Interviewer: The target is a putative pterin-4-alpha-carbinolamine dehydratase: MTEKLTDPAQNADLAPLLKNGWELSDGQDAITKSFKFDDFVGAFGWMAKAAIHAEKMDHHPEWSNVYNTVTVTLTTHDVDGLSPLDVQLAGKMDAL

The starting minibinder is: VSPRARRAARRILPILEEGLEGRGDRRETLREVIRLLERQAAQAGEEYVREVFSEVARLAKRML

The predicted pose of the binder on its target:
């Protein structure tokens, strides 16, 4: 089972993500980032790749797509906050 | 197609359906998406990834 991250604002594993455009929520229970593409086809292709990783992890994003933009929020409901799964999936998304 | 790959594909397809909604170039955009999915399936190094992209492509073709 995954464990809740303590003190996410000071967490060493989260720090690189926060420097790479992920933003921590006021309650420190979620991270959010918007990804921009040239058009919908690019945005969709990226989402399909990300969804495959999410399915492998059995950990899924809360996200939306408007034309060329995908806005992603990651949180772990089981722990009412952030977990290593959020960090892992965010890293995969940044690397796609 | 494994049940896991089918499940993933069925999670992905609604994203496509919603993204095409209201577009004047729906069919052309859908064809481009299908080409992208087929290319990704061909380039996949892992059977699970290939199965998912192939299945999404198969489902997307039914939308034409």
């Amino acid at each position: 089972m995954t464990e809740k991250l303590t003190d996410p604002a000071q967490n060493a594993d989260l720090a690189p993500l926060l420097k790479n455009g992920w933003e921590l929520s006021d309650g420190q229970d979620a991270i959010t980032k918007s990804f921009k593409f040239d058009d919908f086809v690019g945005a969709f292709g990226w989402m399909a790749k990300a969804a495959i990783h999410a399915e492998k992890m059995d950990h899924h994003p809360e996200w939306s797509n408007v034309y060329n933009t995908v806005t992603v929020t990651l949180t772990t409901h089981d722990v009412d906050g952030l977990s290593p799964l959020d960090v892992q999936l965010a890293g995969k998304m940044d690397a796609l | 197609v494994s049940p896991r790959a089918r499940r993933a594909a069925r999670r992905i397809l609604p994203i496509l359906e919603e993204g095409l909604e209201g577009r004047g170039d729906r069919r052309e955009t859908l064809r481009e998406v299908i080409r992208l999915l087929e290319r990704q399936a061909a380039q996949a190094g892992e059977e699970y990834v290939r199965e998912v992209f192939s299945e999404v492509a198969r489902l997307a073709k039914r939308m034409l």

Designer: Every structure and binding outcome here is a prediction, with no experiment behind it.

Interviewer: The first design combines R7K, A8H and I12F in helix 1. Binder Arg7 forms a salt bridge with target Glu55, which binder Ala8 also touches, while binder Ile12 rests on target Phe44, Ala48 and Ala51. Is this a stronger binder than the start, or a weaker one?

Designer: A far weaker one, by prediction, with no reliable placement on the target. The larger histidine and phenylalanine may crowd the interface, but I can't single out one change.

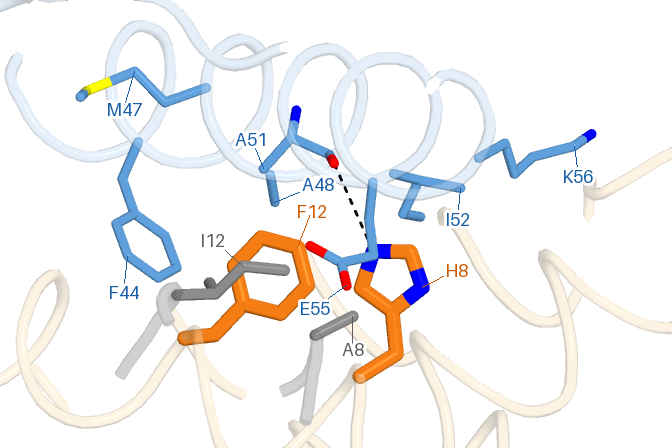
I12F and A8H near target Phe44, Ala48, Ala51 and Glu55, with old side chains gray, new ones orange and target residues blue. Dashes in these pictures mark polar contacts in a single prediction; the text follows the consensus of the predictions, so the two can differ.

Interviewer: Binder Val49, in helix 3, touches target Ile52. With V49E, would the complex be more or less stable?

Designer: Much more stable, as modelled, so this becomes the incumbent, the design to build on. The glutamate keeps the Ile52 contact and adds a salt bridge to target Lys56, which probably explains the gain. Elsewhere, binder Gln40 gains a hydrogen bond to target Gly45, and binder Phe53 reaches target Ala48.

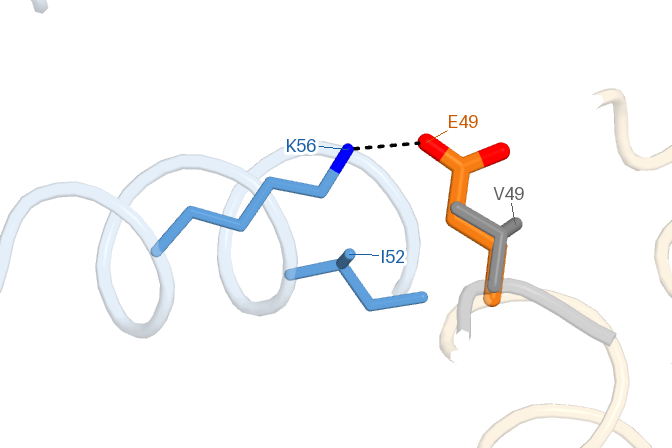
V49E beside target Ile52 and Lys56.

Interviewer: Binder Gly19, in helix 1, only grazes target Phe40. What does G19Q do to predicted binding?

Designer: Decline. The glutamine lies against target Phe40 and Asn65 and hydrogen-bonds to the latter's backbone. Those added contacts don't explain the loss, though a long side chain may be awkward to accommodate here.

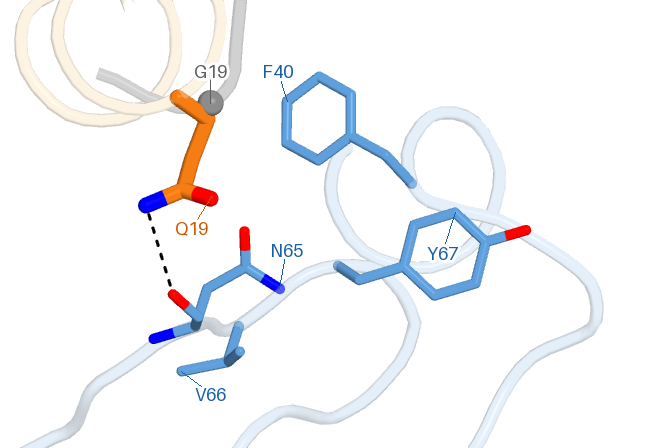
G19Q with target Phe40, Asn65, Val66 and Tyr67.

Interviewer: Binder Leu16, in helix 1, sits against target Phe40 and Phe44. Is L16Y stronger or weaker than the incumbent?

Designer: Far weaker, the prediction says. Tyrosine touches both rings too, and binder Arg23 now meets target Tyr67. I suspect that the bulkier ring and its polar hydroxyl suit this greasy patch poorly.

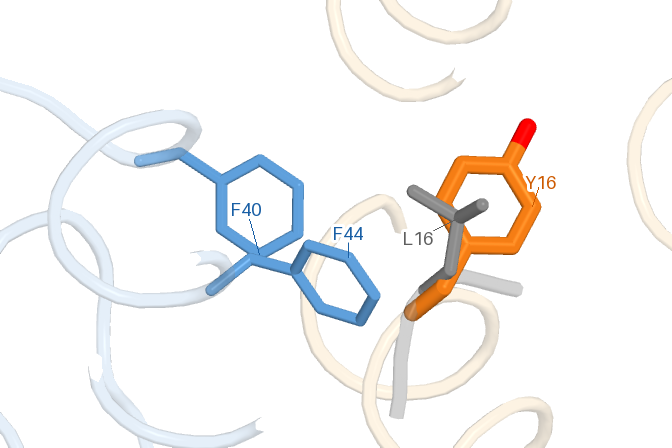
L16Y against target Phe40 and Phe44.

Interviewer: If L16E replaced that same leucine beside the two target phenylalanines, would the complex be more or less stable?

Designer: Much less stable in the model, which finds no convincing bound arrangement. The likely cost is stripping water from a carboxylate and setting it against rings that cannot balance its charge.

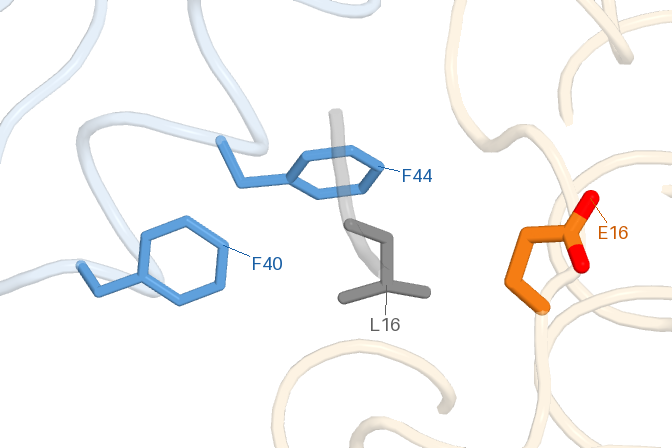
L16E laid onto the earlier design's pose, near target Phe40 and Phe44.

Interviewer: Binder Ile15, also in helix 1, contacts target Phe44, Met47 and Trp63. What is the binding consequence of I15Q?

Designer: Essentially none is predicted, so isoleucine stays. Glutamine retains only the Met47 contact. Binder Ile12 leaves target Ala48 and picks up target Met47 and Trp63, which may compensate.

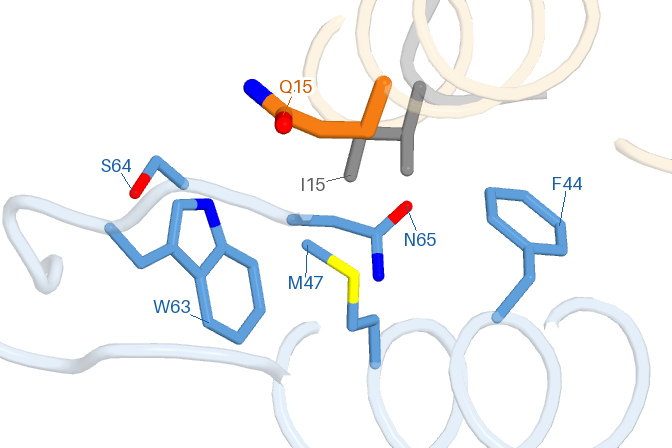
I15Q with target Phe44, Met47 and Trp63.

Interviewer: Take R4K, L16E and E32A together. In helix 1, binder Arg4 brushes target Glu55 and Lys56, and binder Leu16 covers target Phe40 and Phe44. In helix 2, binder Glu32 touches target Val41, near the like charge of target Asp39. Stronger or weaker?

Designer: Predicted to be far weaker, with no dependable pose. L16E does this alone, so it is the likely cause, and the other changes fail to rescue it.

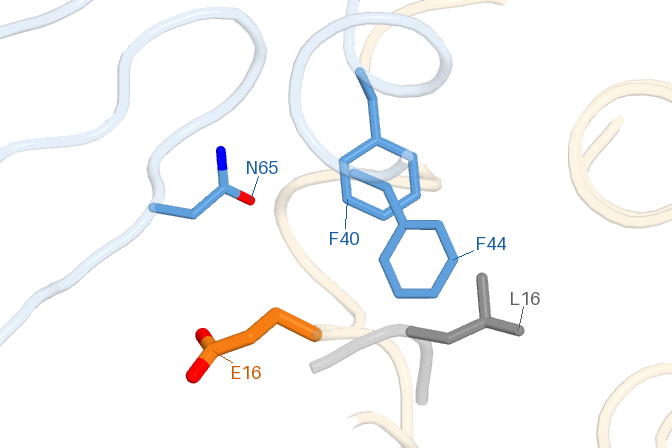
L16E overlaid on the earlier design's pose, with target Phe40, Phe44 and Asn65.

Interviewer: Binder Phe53, in helix 3, lies across target Ala48, Lys49 and Ile52. Would F53Y make the complex more or less stable?

Designer: Less stable, as computed. Tyrosine keeps target Ala48 and Ile52 but loses Lys49, and binder Glu49 slips off target Ile52. The hydroxyl may disturb the local fit, at least among these neighbors.

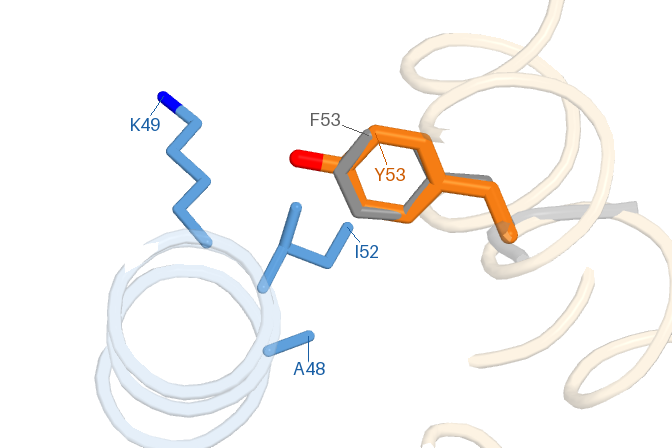
F53Y beside target Ala48, Lys49 and Ile52.

Interviewer: Binder Tyr48, in the same helix, leans on target Ile52 and Lys56. Give me a verdict on the predicted effect of Y48E.

Designer: None. The glutamate only skims target Lys56. Other contacts shift, with binder Arg4 reaching target Glu55 and binder Val56 reaching target Phe44, perhaps offsetting the lost packing. The incumbent keeps its tyrosine.

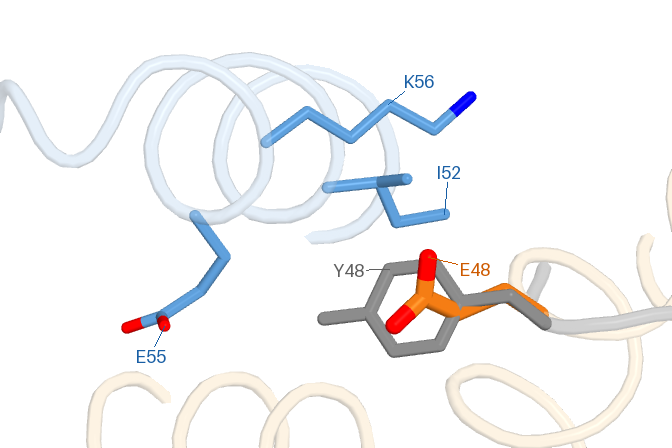
Y48E with target Ile52, Glu55 and Lys56.

Interviewer: Binder Gln40, in helix 2, hydrogen-bonds to the backbone of target Gly45 and touches target Lys49. Does Q40M give a stronger binder or a weaker one?

Designer: A stronger one, by prediction, and it becomes the incumbent. Methionine gives up the hydrogen bond and lies against both residues, while binder Leu36 loses contact with target Gly45. A nonpolar side chain probably suits the surface formed by glycine and the hydrocarbon stem of lysine.

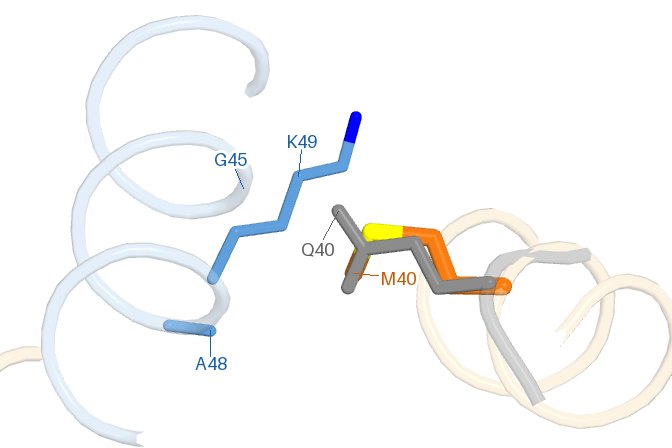
Q40M near target Gly45, Ala48 and Lys49.

Interviewer: Consider R11Y, E32K and E46D. Binder Arg11, in helix 1, pairs with target Glu55 and touches target His60. Binder Glu32 rests on target Val41 near target Asp39, and binder Glu46, in a loop, forms a salt bridge with target Lys56. Is the complex more or less stable?

Designer: More stable in the model, and the incumbent takes all three. Binder Tyr11 trades the salt bridge for packing against target Ala51, His60 and Trp63. Binder Lys32 still touches Val41 without the like-charge pairing, and binder Asp46 preserves the bridge to Lys56. Aromatic packing and reduced repulsion could both help, but their shares can't be separated.

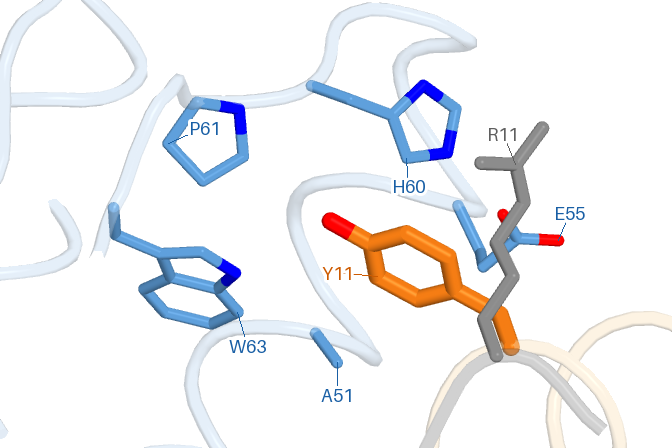
R11Y among target Ala51, Glu55, His60 and Trp63.

Interviewer: Binder Arg23, in a loop, makes only glancing contact with target Phe40 and Tyr67. What is the consequence of R23Y for binding?

Designer: None to speak of is expected, so it isn't kept. Tyrosine meets both rings and hydrogen-bonds to the backbone of target Tyr67. Meanwhile binder Leu20 gains contact with target Phe40 and binder Thr29 loses it, so the packing may just be redistributed.

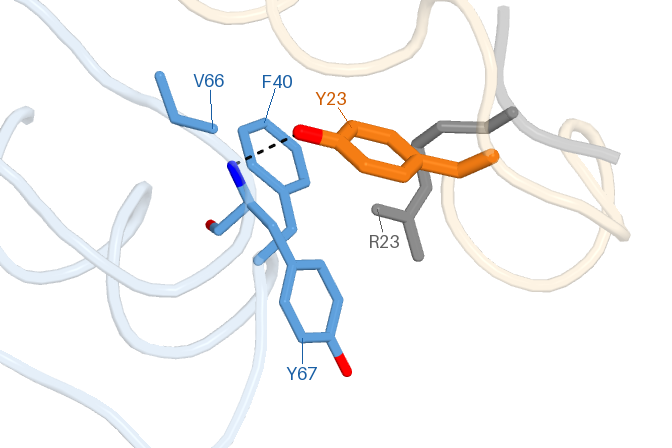
R23Y beside target Phe40, Val66 and Tyr67.

Interviewer: Now R35A, M40F and F53Y. Binder Arg35, in helix 2, has no consistent target contact. Binder Met40 covers target Gly45 and Lys49, and binder Phe53 meets target Ala48, Lys49 and Ile52. Stronger or weaker than the incumbent?

Designer: Neither; predicted binding is equivalent, and the incumbent stands. The new phenylalanine keeps methionine's partners, while the tyrosine again loses target Lys49. The earlier F53Y penalty doesn't show, possibly because its surroundings now differ.

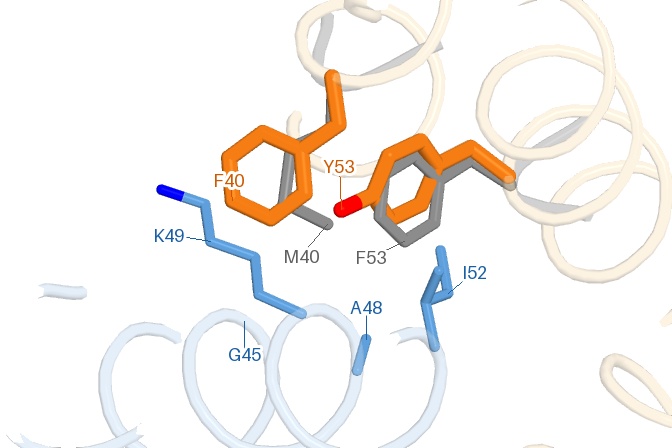
F53Y and M40F with target Gly45, Ala48, Lys49 and Ile52.

Interviewer: Back to binder Leu16, against target Phe40 and Phe44. Would L16V leave the complex more or less stable?

Designer: About equally stable, as modelled, and leucine stays. Valine reaches only Phe44, and some contacts elsewhere drop away. Set beside tyrosine and glutamate, this suggests that the position tolerates a smaller hydrocarbon much better than polar bulk or negative charge.

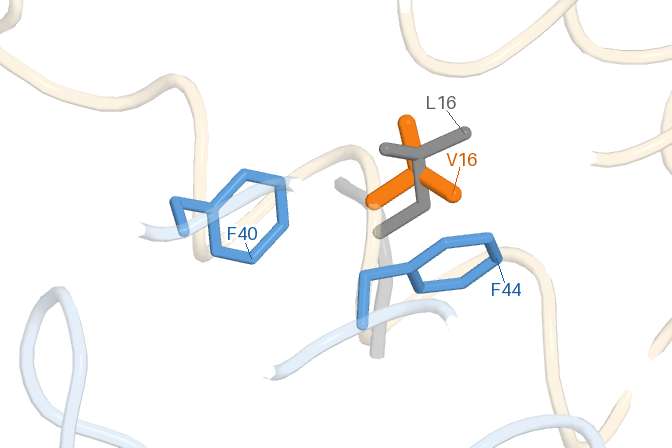
L16V next to target Phe40 and Phe44.

Interviewer: Binder Tyr48 still rests on target Ile52 and Lys56. What is predicted for Y48Q?

Designer: Decline. Glutamine holds on to Lys56 alone. Yet Y48E also loses the Ile52 contact, with no penalty in an earlier incumbent, so that loss isn't a full explanation. Glutamate's charge near the lysine might compensate where neutral glutamine cannot.

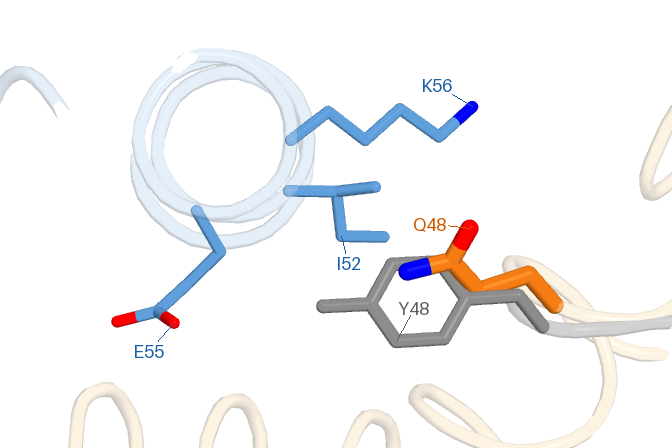
Y48Q near target Ile52, Glu55 and Lys56.

Interviewer: Binder Leu36, in helix 2, touches target Val41. Is L36R a stronger binder or a weaker one?

Designer: Neither, according to the prediction, so it is left out. Arginine also touches Val41, and binder Leu20 reaches target Phe40. Arginine's stem probably stands in for leucine while its charged tip stays in water.

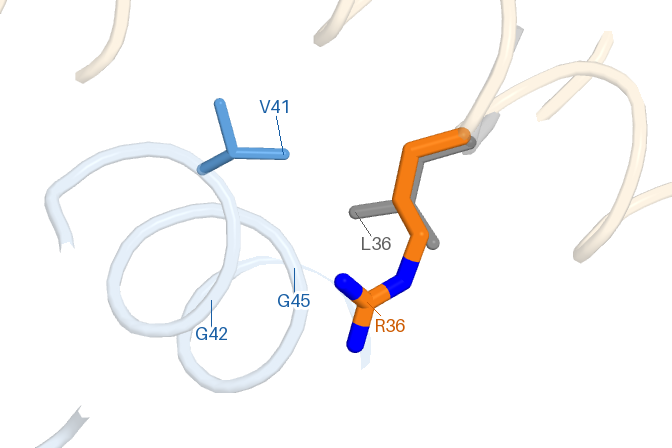
L36R with target Val41, Gly42 and Gly45.

Interviewer: Binder Ile15 sits on target Phe44, Met47 and Trp63. If I15L went in, would the complex be more or less stable?

Designer: Computed stability is about equal, and isoleucine remains. Leucine keeps the same partners, as seems reasonable for a similarly sized hydrocarbon. New contacts from binder Tyr11 to target Glu55 and binder Leu20 to target Phe40 bring no evident benefit.

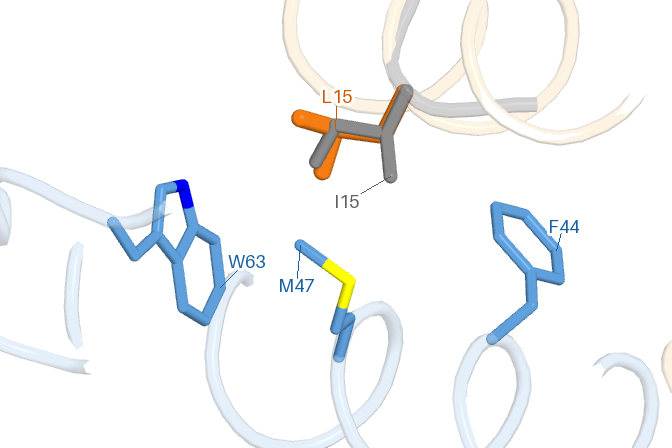
I15L against target Phe44, Met47 and Trp63.

Interviewer: Binder Gly19 lies just within reach of target Phe40 and Asn65. How would you sum up the predicted effect of G19M?

Designer: Decline. Methionine spreads over target Phe40, Phe44, Met47 and Asn65, but binder Ile15 loses its contact with Phe44. As with glutamine, more contact accompanies a poorer result, suggesting that a long side chain here disturbs how helix 1 settles.

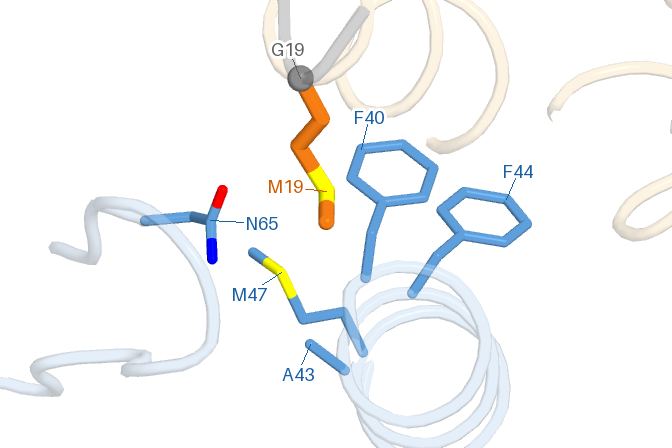
G19M among target Phe40, Phe44, Met47 and Asn65.

Interviewer: What about M40F alone, where binder Met40 covers target Gly45 and Lys49? Stronger or weaker?

Designer: Neither; it is expected to bind equivalently, so methionine stays. The ring covers the same residues, and binder Tyr11 gains contact with target Glu55. Either nonpolar side chain appears to serve.

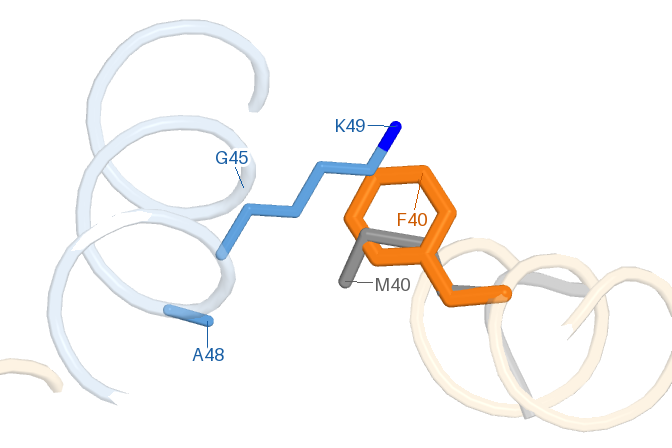
M40F beside target Gly45, Ala48 and Lys49.

Interviewer: Which design comes out best overall?

Designer: The incumbent carrying R11Y, E32K, Q40M, E46D and V49E. It is predicted to bind far better than the start, with a confidently modelled interface.

Its sequence is: VSPRARRAARYILPILEEGLEGRGDRRETLRKVIRLLERMAAQAGDEYEREVFSEVARLAKRML

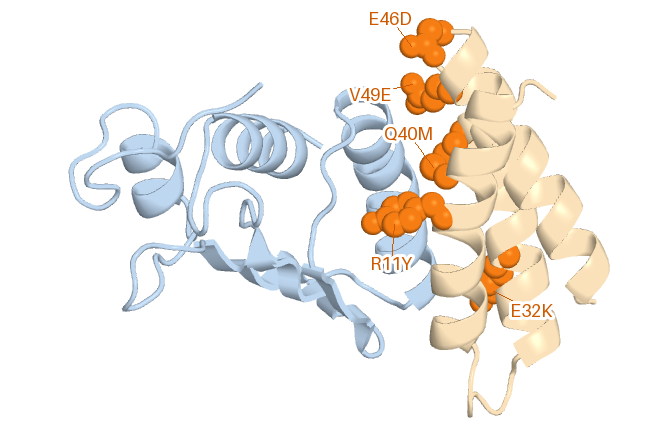
The whole final complex, with the target pale blue, the binder pale orange and side chains that differ from the start as orange spheres.

Interviewer: What does this target want from a binder?

Designer: The predictions favor a nonpolar face over the target's helical surface. Binder Ile12, Ile15, Leu16, Val33 and Leu37 gather around target Phe44, while binder Tyr48, Val52 and Phe53 cover target Ile52. At binder position 40, they favor methionine or phenylalanine over target Gly45 and Lys49.

They also favor acidic partners for target Lys56, at binder positions 46 and 49, with V49E giving the largest gain. Tyrosine at binder position 11 and lysine at 32 are supported only as a group with E46D. Binder positions 15 and 36 are more forgiving and accept the polar replacements tried.

On the binder, they argue against tyrosine or glutamate at 16, long side chains at 19, glutamine at 48, and the combination of R7K, A8H and I12F. Phenylalanine is the safer choice at 53. Overall, they favor well-fitting nonpolar side chains with complementary charges alongside, and extra contacts alone are no sign of a better design.